Nanobody variants against a polymerase nucleotidyl transferase domain-containing protein

The target is a polymerase nucleotidyl transferase domain-containing protein from Actinomycetes, possibly one domain of it: MHEVVESKRHEVELLCRELSVRRLDVFGSAVGDAFDAESSDLDVLVEFGEAAGVDYFDHYFSLKEGLERIFGRSVDVVTVSSIKNPYFKKDVMRTREALYAA

The starting nanobody, numbered sequentially rather than by an antibody scheme, is: QLQLQESGPGLVKPSETLSLTCTVSGGSVSDSAYYWSWIRQPPGKGLEWIGHINHRELALYNPSLENRVTISVDTSKNQFSLKLSSVTAADTAVYYCARSDKRRPRRTLGAYRGQGTLVTVSS

Co-folded model of the target and the binder:
């Protein structure tokens, strides 16, 4: 996990607790040597906890906006169920690194 | 000037797949600054976000629909599409394609959308 991402772990944990996130992982360039600390987008894989009355549209975009404030860069939020390409899904699951787990 | 135009059948039989295409002009589906989104409005109800796709073909879906929905992009035609499987009468709605700015996706979702197309699910 790149130091730019790792250095923000505490702020991410606070945001994830506020939004009832169960697990947040980084994947793609952020877990490899190809990450450009100045310009690379950040890809995150999210699992929300089960809670009655949760507006997932609002929570997804609150998470995205919060992470963008924390990291100062564009963040794409993805769920496991939204990944349809089986080869891409396998690569994501193989390379993911946990940033937060409840 | 950005224009979004929905196309596809206006009538779909129950249990079949609803399929819509959005044609983008005055912009590019490959633009890294935007999400390309589908939203719908059932009769007498508010707008419901279906999902979006980005320039890297990473999609995000409304969890209430995620088991039945696929959003895809065709960069060669500058289009993105919606497939919703196993439809019922509850899926009858006006469907819109939209562009949202990744920096403010909720605030910009309604600013750049097509005229909408009614899809009726009926035998």
């Amino acid at each position: 996990m790149h130091e730019v991402v790792e250095s923000k772990r505490h702020e991410v944990e606070l945001l994830c607790r506020e939004l009832s996130v169960r697990r947040l992982d980084v994947f793609g360039s952020a877990v490899g040597d190809a990450f450009d600390a100045e310009s690379s987008d950040l890809d995150v894989l999210v699992e929300f906890g089960e809670a009655a009355g949760v507006d997932y549209f609002d929570h997804y975009f609150s998470l995205k906006e919060g992470l963008e404030r924390i990291f100062g860069r564009s963040v794409d939020v993805v769920t496991v169920s939204s990944i349809k390409n089986p080869y891409f899904k396998k690569d994501v699951m193989r390379t993911r690194e946990a940033l937060y787990a409840a | 000037q950005l224009q979004l135009q929905e196309s596809g059948p206006g009538l779909v039989k129950p249990s079949e797949t609803l399929s819509l295409t959005c044609t983008v002009s005055g912009g590019s589906v490959s633009d890294s600054a935007y999400y390309w989104s589908w939203i719908r409005q059932p009769p007498g109800k508010g707008l419901e976000w279906i999902g979006h796709i980005n320039h890297r073909e990473l999609a995000l879906y409304n969890p209430s629909l995620e088991n039945r929905v696929t959003i895809s992009v065709d960069t060669s035609k500058n289009q993105f599409s919606l497939k919703l499987s196993s439809v019922t009468a509850a899926d009858t709605a006006v469907y819109y394609c939209a562009r949202s700015d990744k920096r403010r996706p909720r605030r910009t979702l309604g600013a750049y959308r097509g005229q909408g197309t009614l899809v009726t699910v009926s035998s």

All structures and outcomes here are computed predictions, and none comes from an experiment.

Binder Tyr61 in CDR2 rests on target Ser82 and Lys84, and binder Pro105 in CDR3 on target Phe61 and Lys64. How should Tyr61→Ser + Pro105→Trp rank against the starting nanobody?

Prediction: Below it, so the start remains the template, the best design so far on which the next is built. The variant cannot be placed reliably on the target, leaving it unclear which replacement is responsible.

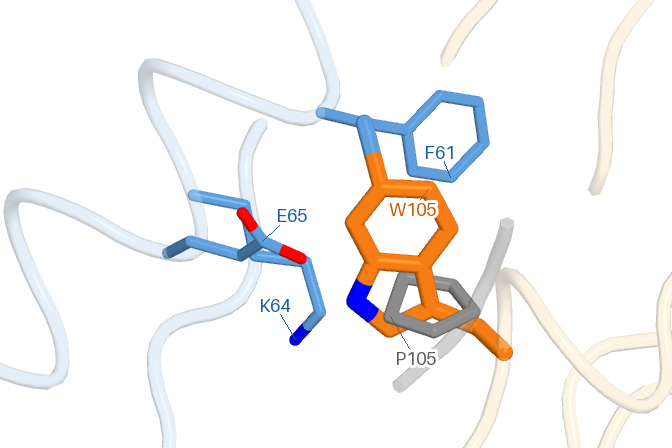
Pro105→Trp, with the old side chain gray, the new one orange, and target Phe61, Lys64 and Glu65 blue. Only one of the repeated predictions is pictured each time, with dashes for its possible hydrogen bonds; the text follows the consensus of the predictions, so the two can differ.

Binder Arg106 lies on target Phe57 and Phe61, forms salt bridges with Asp58 and Glu65, and hydrogen-bonds to Ser62. Binder Leu109 also touches target Phe57. Is Arg106→Lys + Leu109→Thr harmful or helpful to the complex?

Prediction: Very harmful. No dependable binding mode emerges. Lysine keeps the charge but may not reproduce arginine's spread of hydrogen bonds, while threonine offers less nonpolar surface. Either loss could matter.

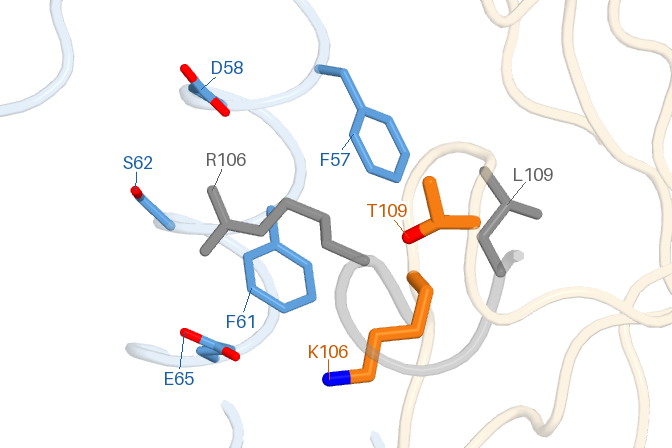
Arg106→Lys + Leu109→Thr beside target Phe57, Asp58, Phe61, Ser62 and Glu65.

Binder Leu60 in CDR2 sits against target Tyr60 and Val78. What is the effect of Leu60→Val on binding?

Prediction: Positive, and this design becomes the template. Valine keeps only the contact with target Tyr60, and the backbone hydrogen bond to target Ser82 passes from binder Ala59 to binder Tyr61. A shorter side chain may let its neighbours settle differently.

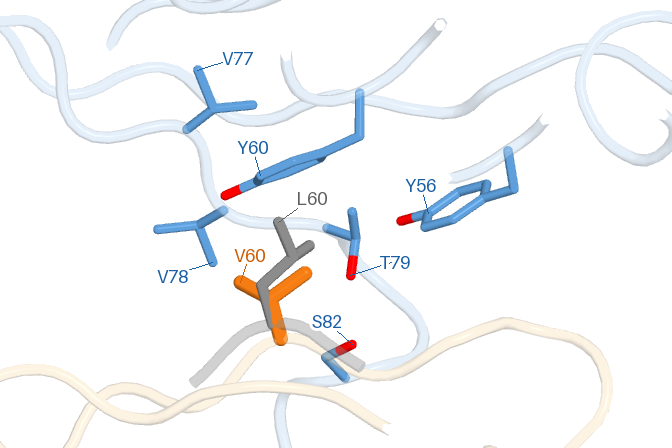
Leu60→Val among target Tyr60, Val77, Val78 and Ser82.

Binder Tyr35 in CDR1 touches target Phe61 and hydrogen-bonds to Lys64, while binder Arg106 bridges target Asp58 and Glu65. How should Tyr35→Phe + Arg106→Tyr rank against the template?

Prediction: Far below it. The modelled complex is too uncertain to read. Losing arginine's charge beside an acidic patch is a plausible cause, though the hydroxyl at binder position 35 disappears too.

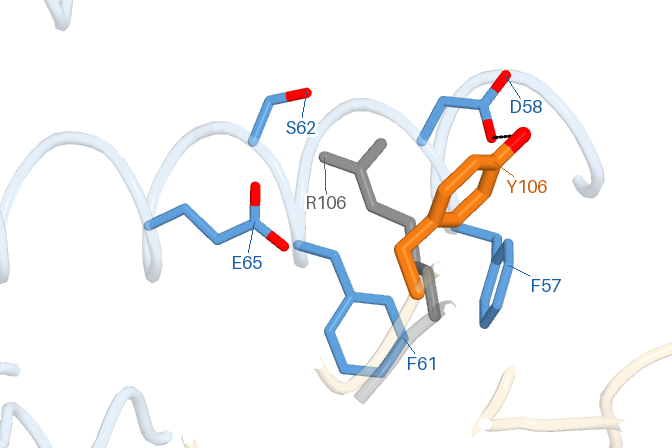
Arg106→Tyr with target Phe57, Asp58, Phe61 and Glu65.

Binder Leu58 touches target Phe88, and binder Val60 touches target Tyr60. Does Leu58→Phe + Val60→Ala harm or help the complex?

Prediction: It harms it. The new ring reaches target Asp43, Asp76 and Val78 as well as Phe88, and alanine stays on target Tyr60. Binder Ala59 gains a backbone hydrogen bond with target Thr79, while binder Tyr61 loses its bond to target Ser82. Covering acidic groups with a nonpolar ring may be costly, but the replacements are not separated here.

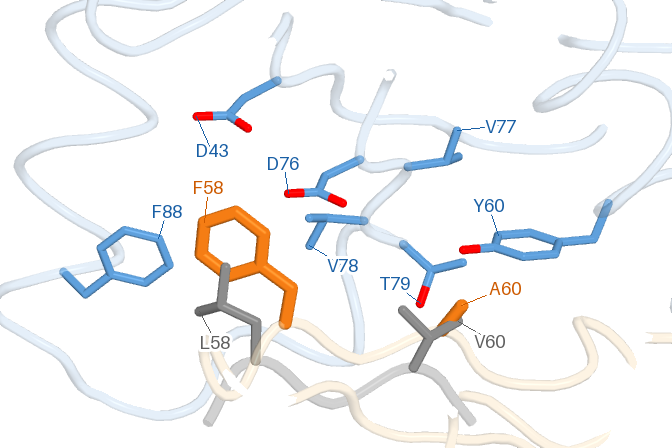
Leu58→Phe + Val60→Ala near target Asp43, Tyr60, Asp76, Val78 and Phe88.

Binder His52 leans on target Tyr60 and Phe61, and binder Tyr61 on target Ser82 and Lys84. What is the effect of His52→Phe + Tyr61→Gln on binding?

Prediction: Strongly negative. Phenylalanine keeps histidine's partners, but glutamine touches only target Ser82, and binder Glu66 loses a backbone hydrogen bond to target Lys84. A looser hold around that lysine may contribute, though these modest changes hardly explain so large a drop.

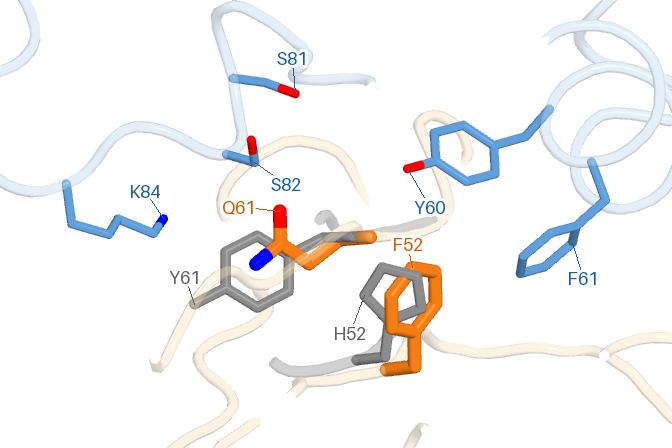
His52→Phe + Tyr61→Gln with target Tyr60, Phe61, Ser82 and Lys84.

Binder Arg56 forms salt bridges with target Asp43 and Asp76, and binder Leu58 meets target Phe88. Where should Arg56→Phe + Leu58→Pro rank relative to the template?

Prediction: Far below it, with no trustworthy arrangement of the chains. Phenylalanine cannot form salt bridges with the aspartates, and proline may also distort CDR2.

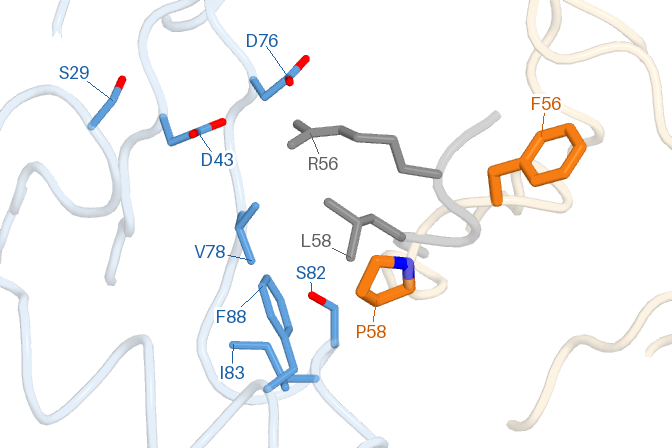
Arg56→Phe + Leu58→Pro beside target Asp43, Asp76, Val78 and Phe88.

Binder Lys102 only grazes target Lys64 and Asp76, and binder Pro105 rests on target Phe61. Is Lys102→Arg + Pro105→Ala harmful or helpful?

Prediction: Helpful, and both replacements join the template. The arginine forms salt bridges with target Asp41 and Asp76 and a backbone hydrogen bond to Lys64, while alanine stays on target Phe61. Binder Tyr35 also gains a hydrogen bond to target Asp76. Arginine's longer reach is a likely reason, though alanine may share the credit.

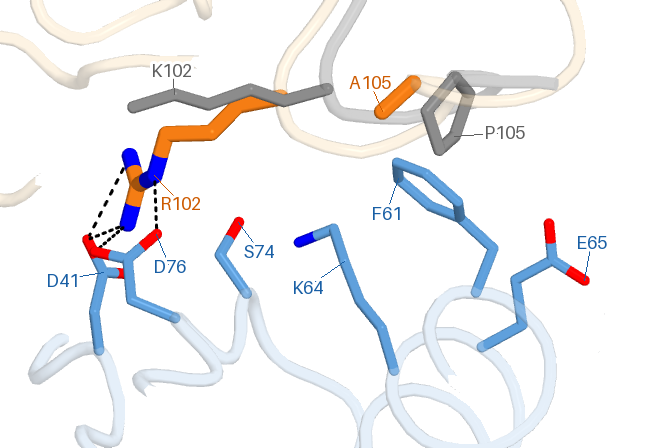
Lys102→Arg + Pro105→Ala with target Asp41, Phe61, Lys64 and Asp76.

Binder Arg103 lies along target Arg73 and Ser74. What does Arg103→His do to binding?

Prediction: Negative. Histidine gives up those contacts and merely brushes target Glu68, probably because it is too short to follow the same path.

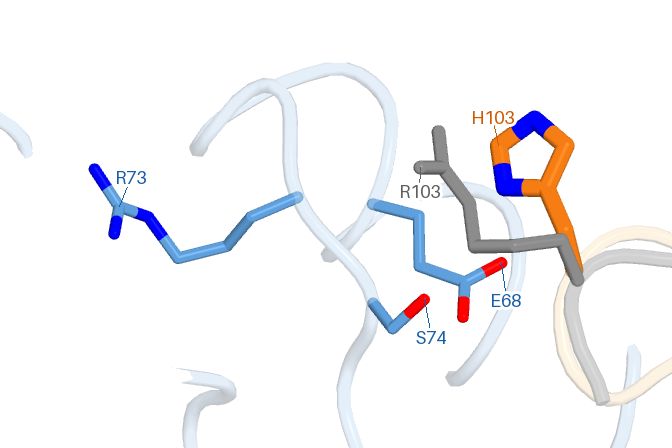
Arg103→His near target Glu68, Arg73 and Ser74.

Binder Arg106 covers target Phe57 and Phe61 while bonding to Asp58, Ser62 and Glu65. How should Arg106→His rank against the template?

Prediction: Below it. Histidine still touches the target's rings and hydrogen-bonds to Asp58, but the salt bridges and the bond to Ser62 are gone. This single replacement suggests that packing alone does not satisfy the helix, and that charge and reach matter.

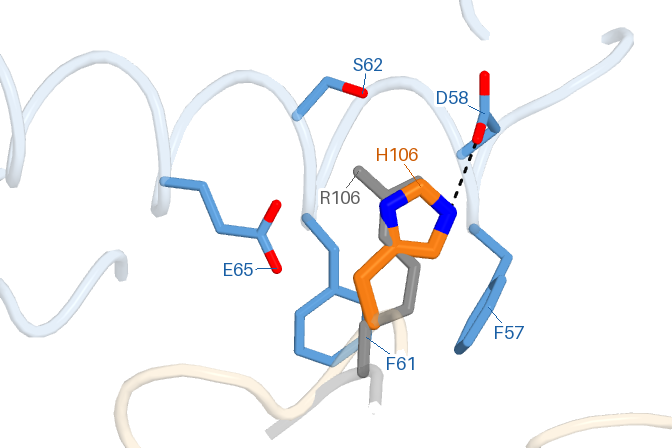
Arg106→His against target Phe57, Asp58, Phe61, Ser62 and Glu65.

Binder Arg56 pairs with target Asp43 and Asp76, and binder Leu109 touches target Phe57. Does Arg56→Tyr + Leu109→Lys harm or help the complex?

Prediction: It harms it greatly, and the nanobody's placement becomes uncertain. Removing a positive charge from the aspartates and putting one beside a nonpolar ring could each be unfavorable.

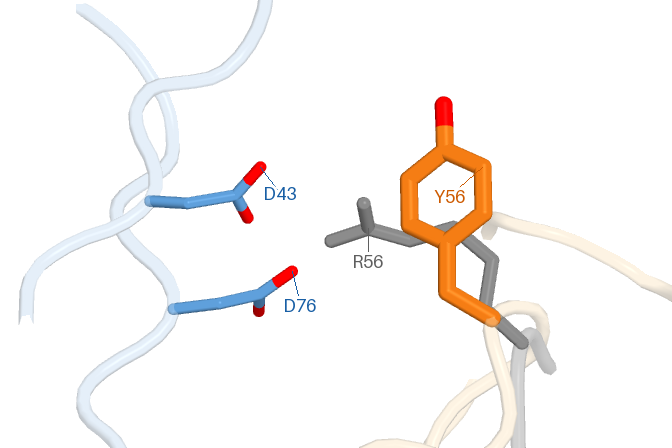
Arg56→Tyr beside target Asp43 and Asp76.

Binder Leu58 contacts target Phe88, while binder Ala59 scarcely reaches target Ser82. What is the effect of Leu58→Tyr + Ala59→Ser on binding?

Prediction: Neutral, so the template stays. Tyrosine spreads over target Phe27, Val78 and Phe88, and serine remains at the fringe of Ser82. There seems to be room for a ring here, but the wider contact brings no evident gain.

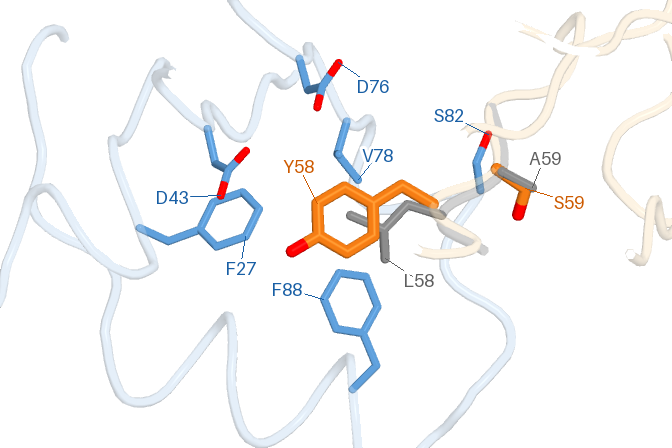
Leu58→Tyr + Ala59→Ser among target Phe27, Val78, Ser82 and Phe88.

Binder His52 sits on target Tyr60 and Phe61, and binder Asn54 hydrogen-bonds to target Asp76. How should His52→Ile + Asn54→Arg rank against the template?

Prediction: Far below it. The nanobody shifts, with isoleucine now on target Phe57 and Phe61. The new arginine lies near target Lys64, and binder Glu57 near target Asp76. Repulsion between these like charges probably contributes, and the altered packing may too.

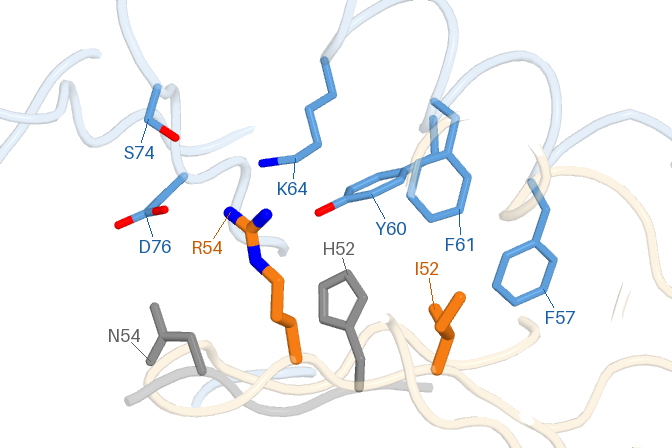
His52→Ile + Asn54→Arg with target Phe57, Tyr60, Phe61, Lys64 and Asp76.

Binder Tyr35 hydrogen-bonds to target Lys64 and Asp76, and binder Asn54 to the same aspartate. Is Tyr35→Leu + Asn54→Thr harmful or helpful?

Prediction: Neither; it is roughly neutral and is not carried forward. Leucine settles on target Phe61, threonine hardly reaches Asp76, and binder Leu58 gains contact with that aspartate. The lost hydrogen bonds appear dispensable, or else the new packing offsets them.

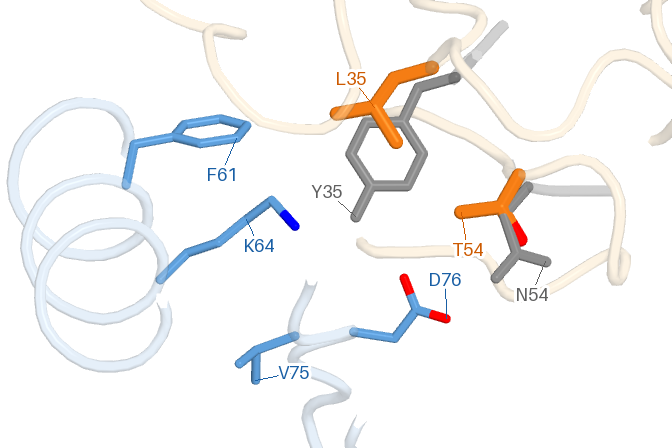
Tyr35→Leu + Asn54→Thr near target Phe61, Lys64 and Asp76.

Binder Val60 rests against target Tyr60. What is the effect of Val60→Thr on binding?

Prediction: Neutral, and valine stays. The similarly shaped threonine keeps that contact and adds a hydrogen bond to the backbone of target Val77. The bond may only repay the cost of taking a hydroxyl out of water.

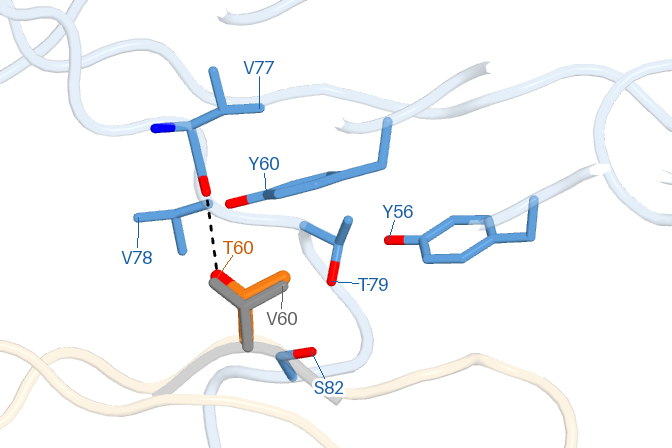
Val60→Thr beside target Tyr60, Val77 and Val78.

Binder Val60 touches target Tyr60, whereas binder Arg107 has no lasting contact with the target. Where should Val60→Ala + Arg107→Ala rank relative to the template?

Prediction: Above it, and both replacements are kept. Binder Ala60 still meets target Tyr60, and binder Ala107 stays off the interface. The binder's backbone gains hydrogen bonds from Ala59 to target Thr79 and Ser82, and from Tyr61 to target Thr79, although binder Tyr61 loses its bond to target Ser82 and its contact with Lys84. A small residue at 60 may let the backbones approach. Yet the same alanine ranks lower when paired with Leu58→Phe, so context or the replacement at 107 may matter.

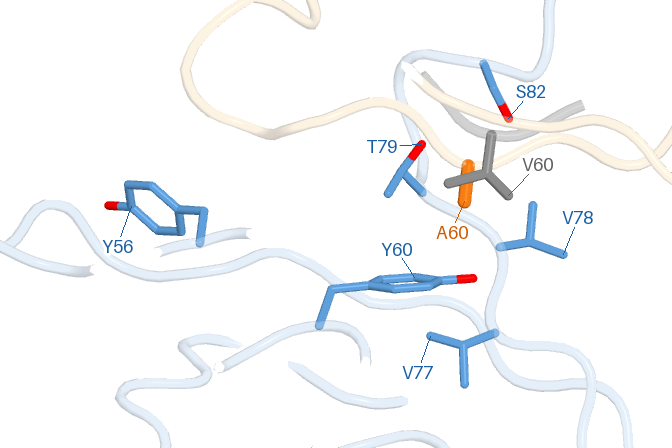
Val60→Ala among target Tyr60, Val78, Thr79 and Ser82.

Binder Ala59 hydrogen-bonds through its backbone to target Thr79 and Ser82. Is Ala59→Tyr harmful or helpful to the complex?

Prediction: Very harmful. Tyrosine lies on target Ser82 and bonds to the backbone of Ser82 and Lys84, but binder residues 59 and 61 lose their backbone bonds to target Thr79. The bulky ring probably pries this stretch of CDR2 away.

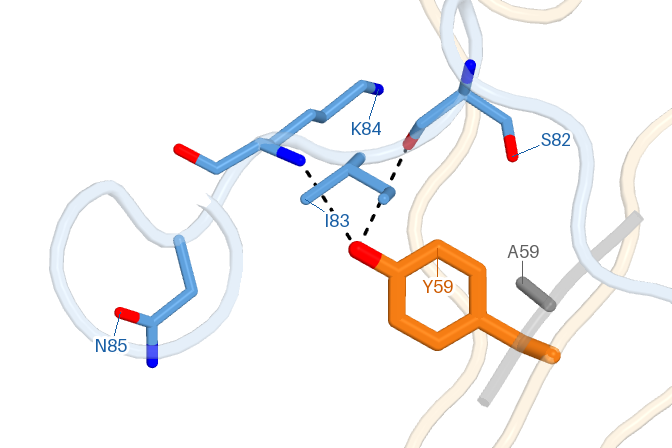
Ala59→Tyr with target Ser82, Ile83, Lys84 and Asn85.

The best design overall carries Leu60→Ala + Lys102→Arg + Pro105→Ala + Arg107→Ala. It is predicted to bind far better than the start, with a confidently modelled interface.

Its sequence is: QLQLQESGPGLVKPSETLSLTCTVSGGSVSDSAYYWSWIRQPPGKGLEWIGHINHRELAAYNPSLENRVTISVDTSKNQFSLKLSSVTAADTAVYYCARSDRRRARATLGAYRGQGTLVTVSS

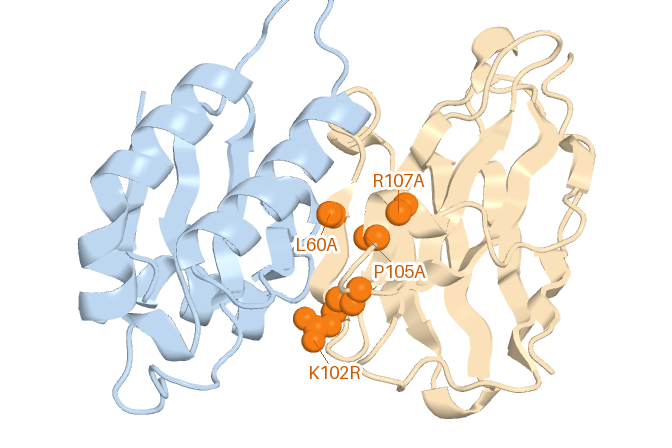
The final complex, with the target pale blue, the binder pale orange and the side chains that differ from the start as orange spheres.

What does this target want from a binder? The predictions favor arginines facing its acidic patches: binder Arg106 at target Asp58 and Glu65, binder Arg56 at target Asp43 and Asp76, and binder Arg102 at target Asp41 and Asp76. Of these, only position 106 is tested alone. Arginine is also preferred to histidine at binder position 103. The target's aromatic helix face, with Phe57, Tyr60 and Phe61, is covered by binder Trp49, His52, Ala60, Ala105, Arg106 and Leu109.

In CDR2, the predictions favor small side chains at 59 and 60, with the backbone close to target Thr79 and binder Tyr61 resting on target Ser81 and Ser82. Binder positions 35, 54 and 58 tolerate some paired replacements without benefit. The predictions argue against a bulky ring at 59 and against giving up the arginine at 106. Less certainly, because the evidence comes from paired replacements, they disfavor removing the charge at 56, replacing binder His52, Tyr61 or Leu109, and placing a positive side chain at 54 beside target Lys64.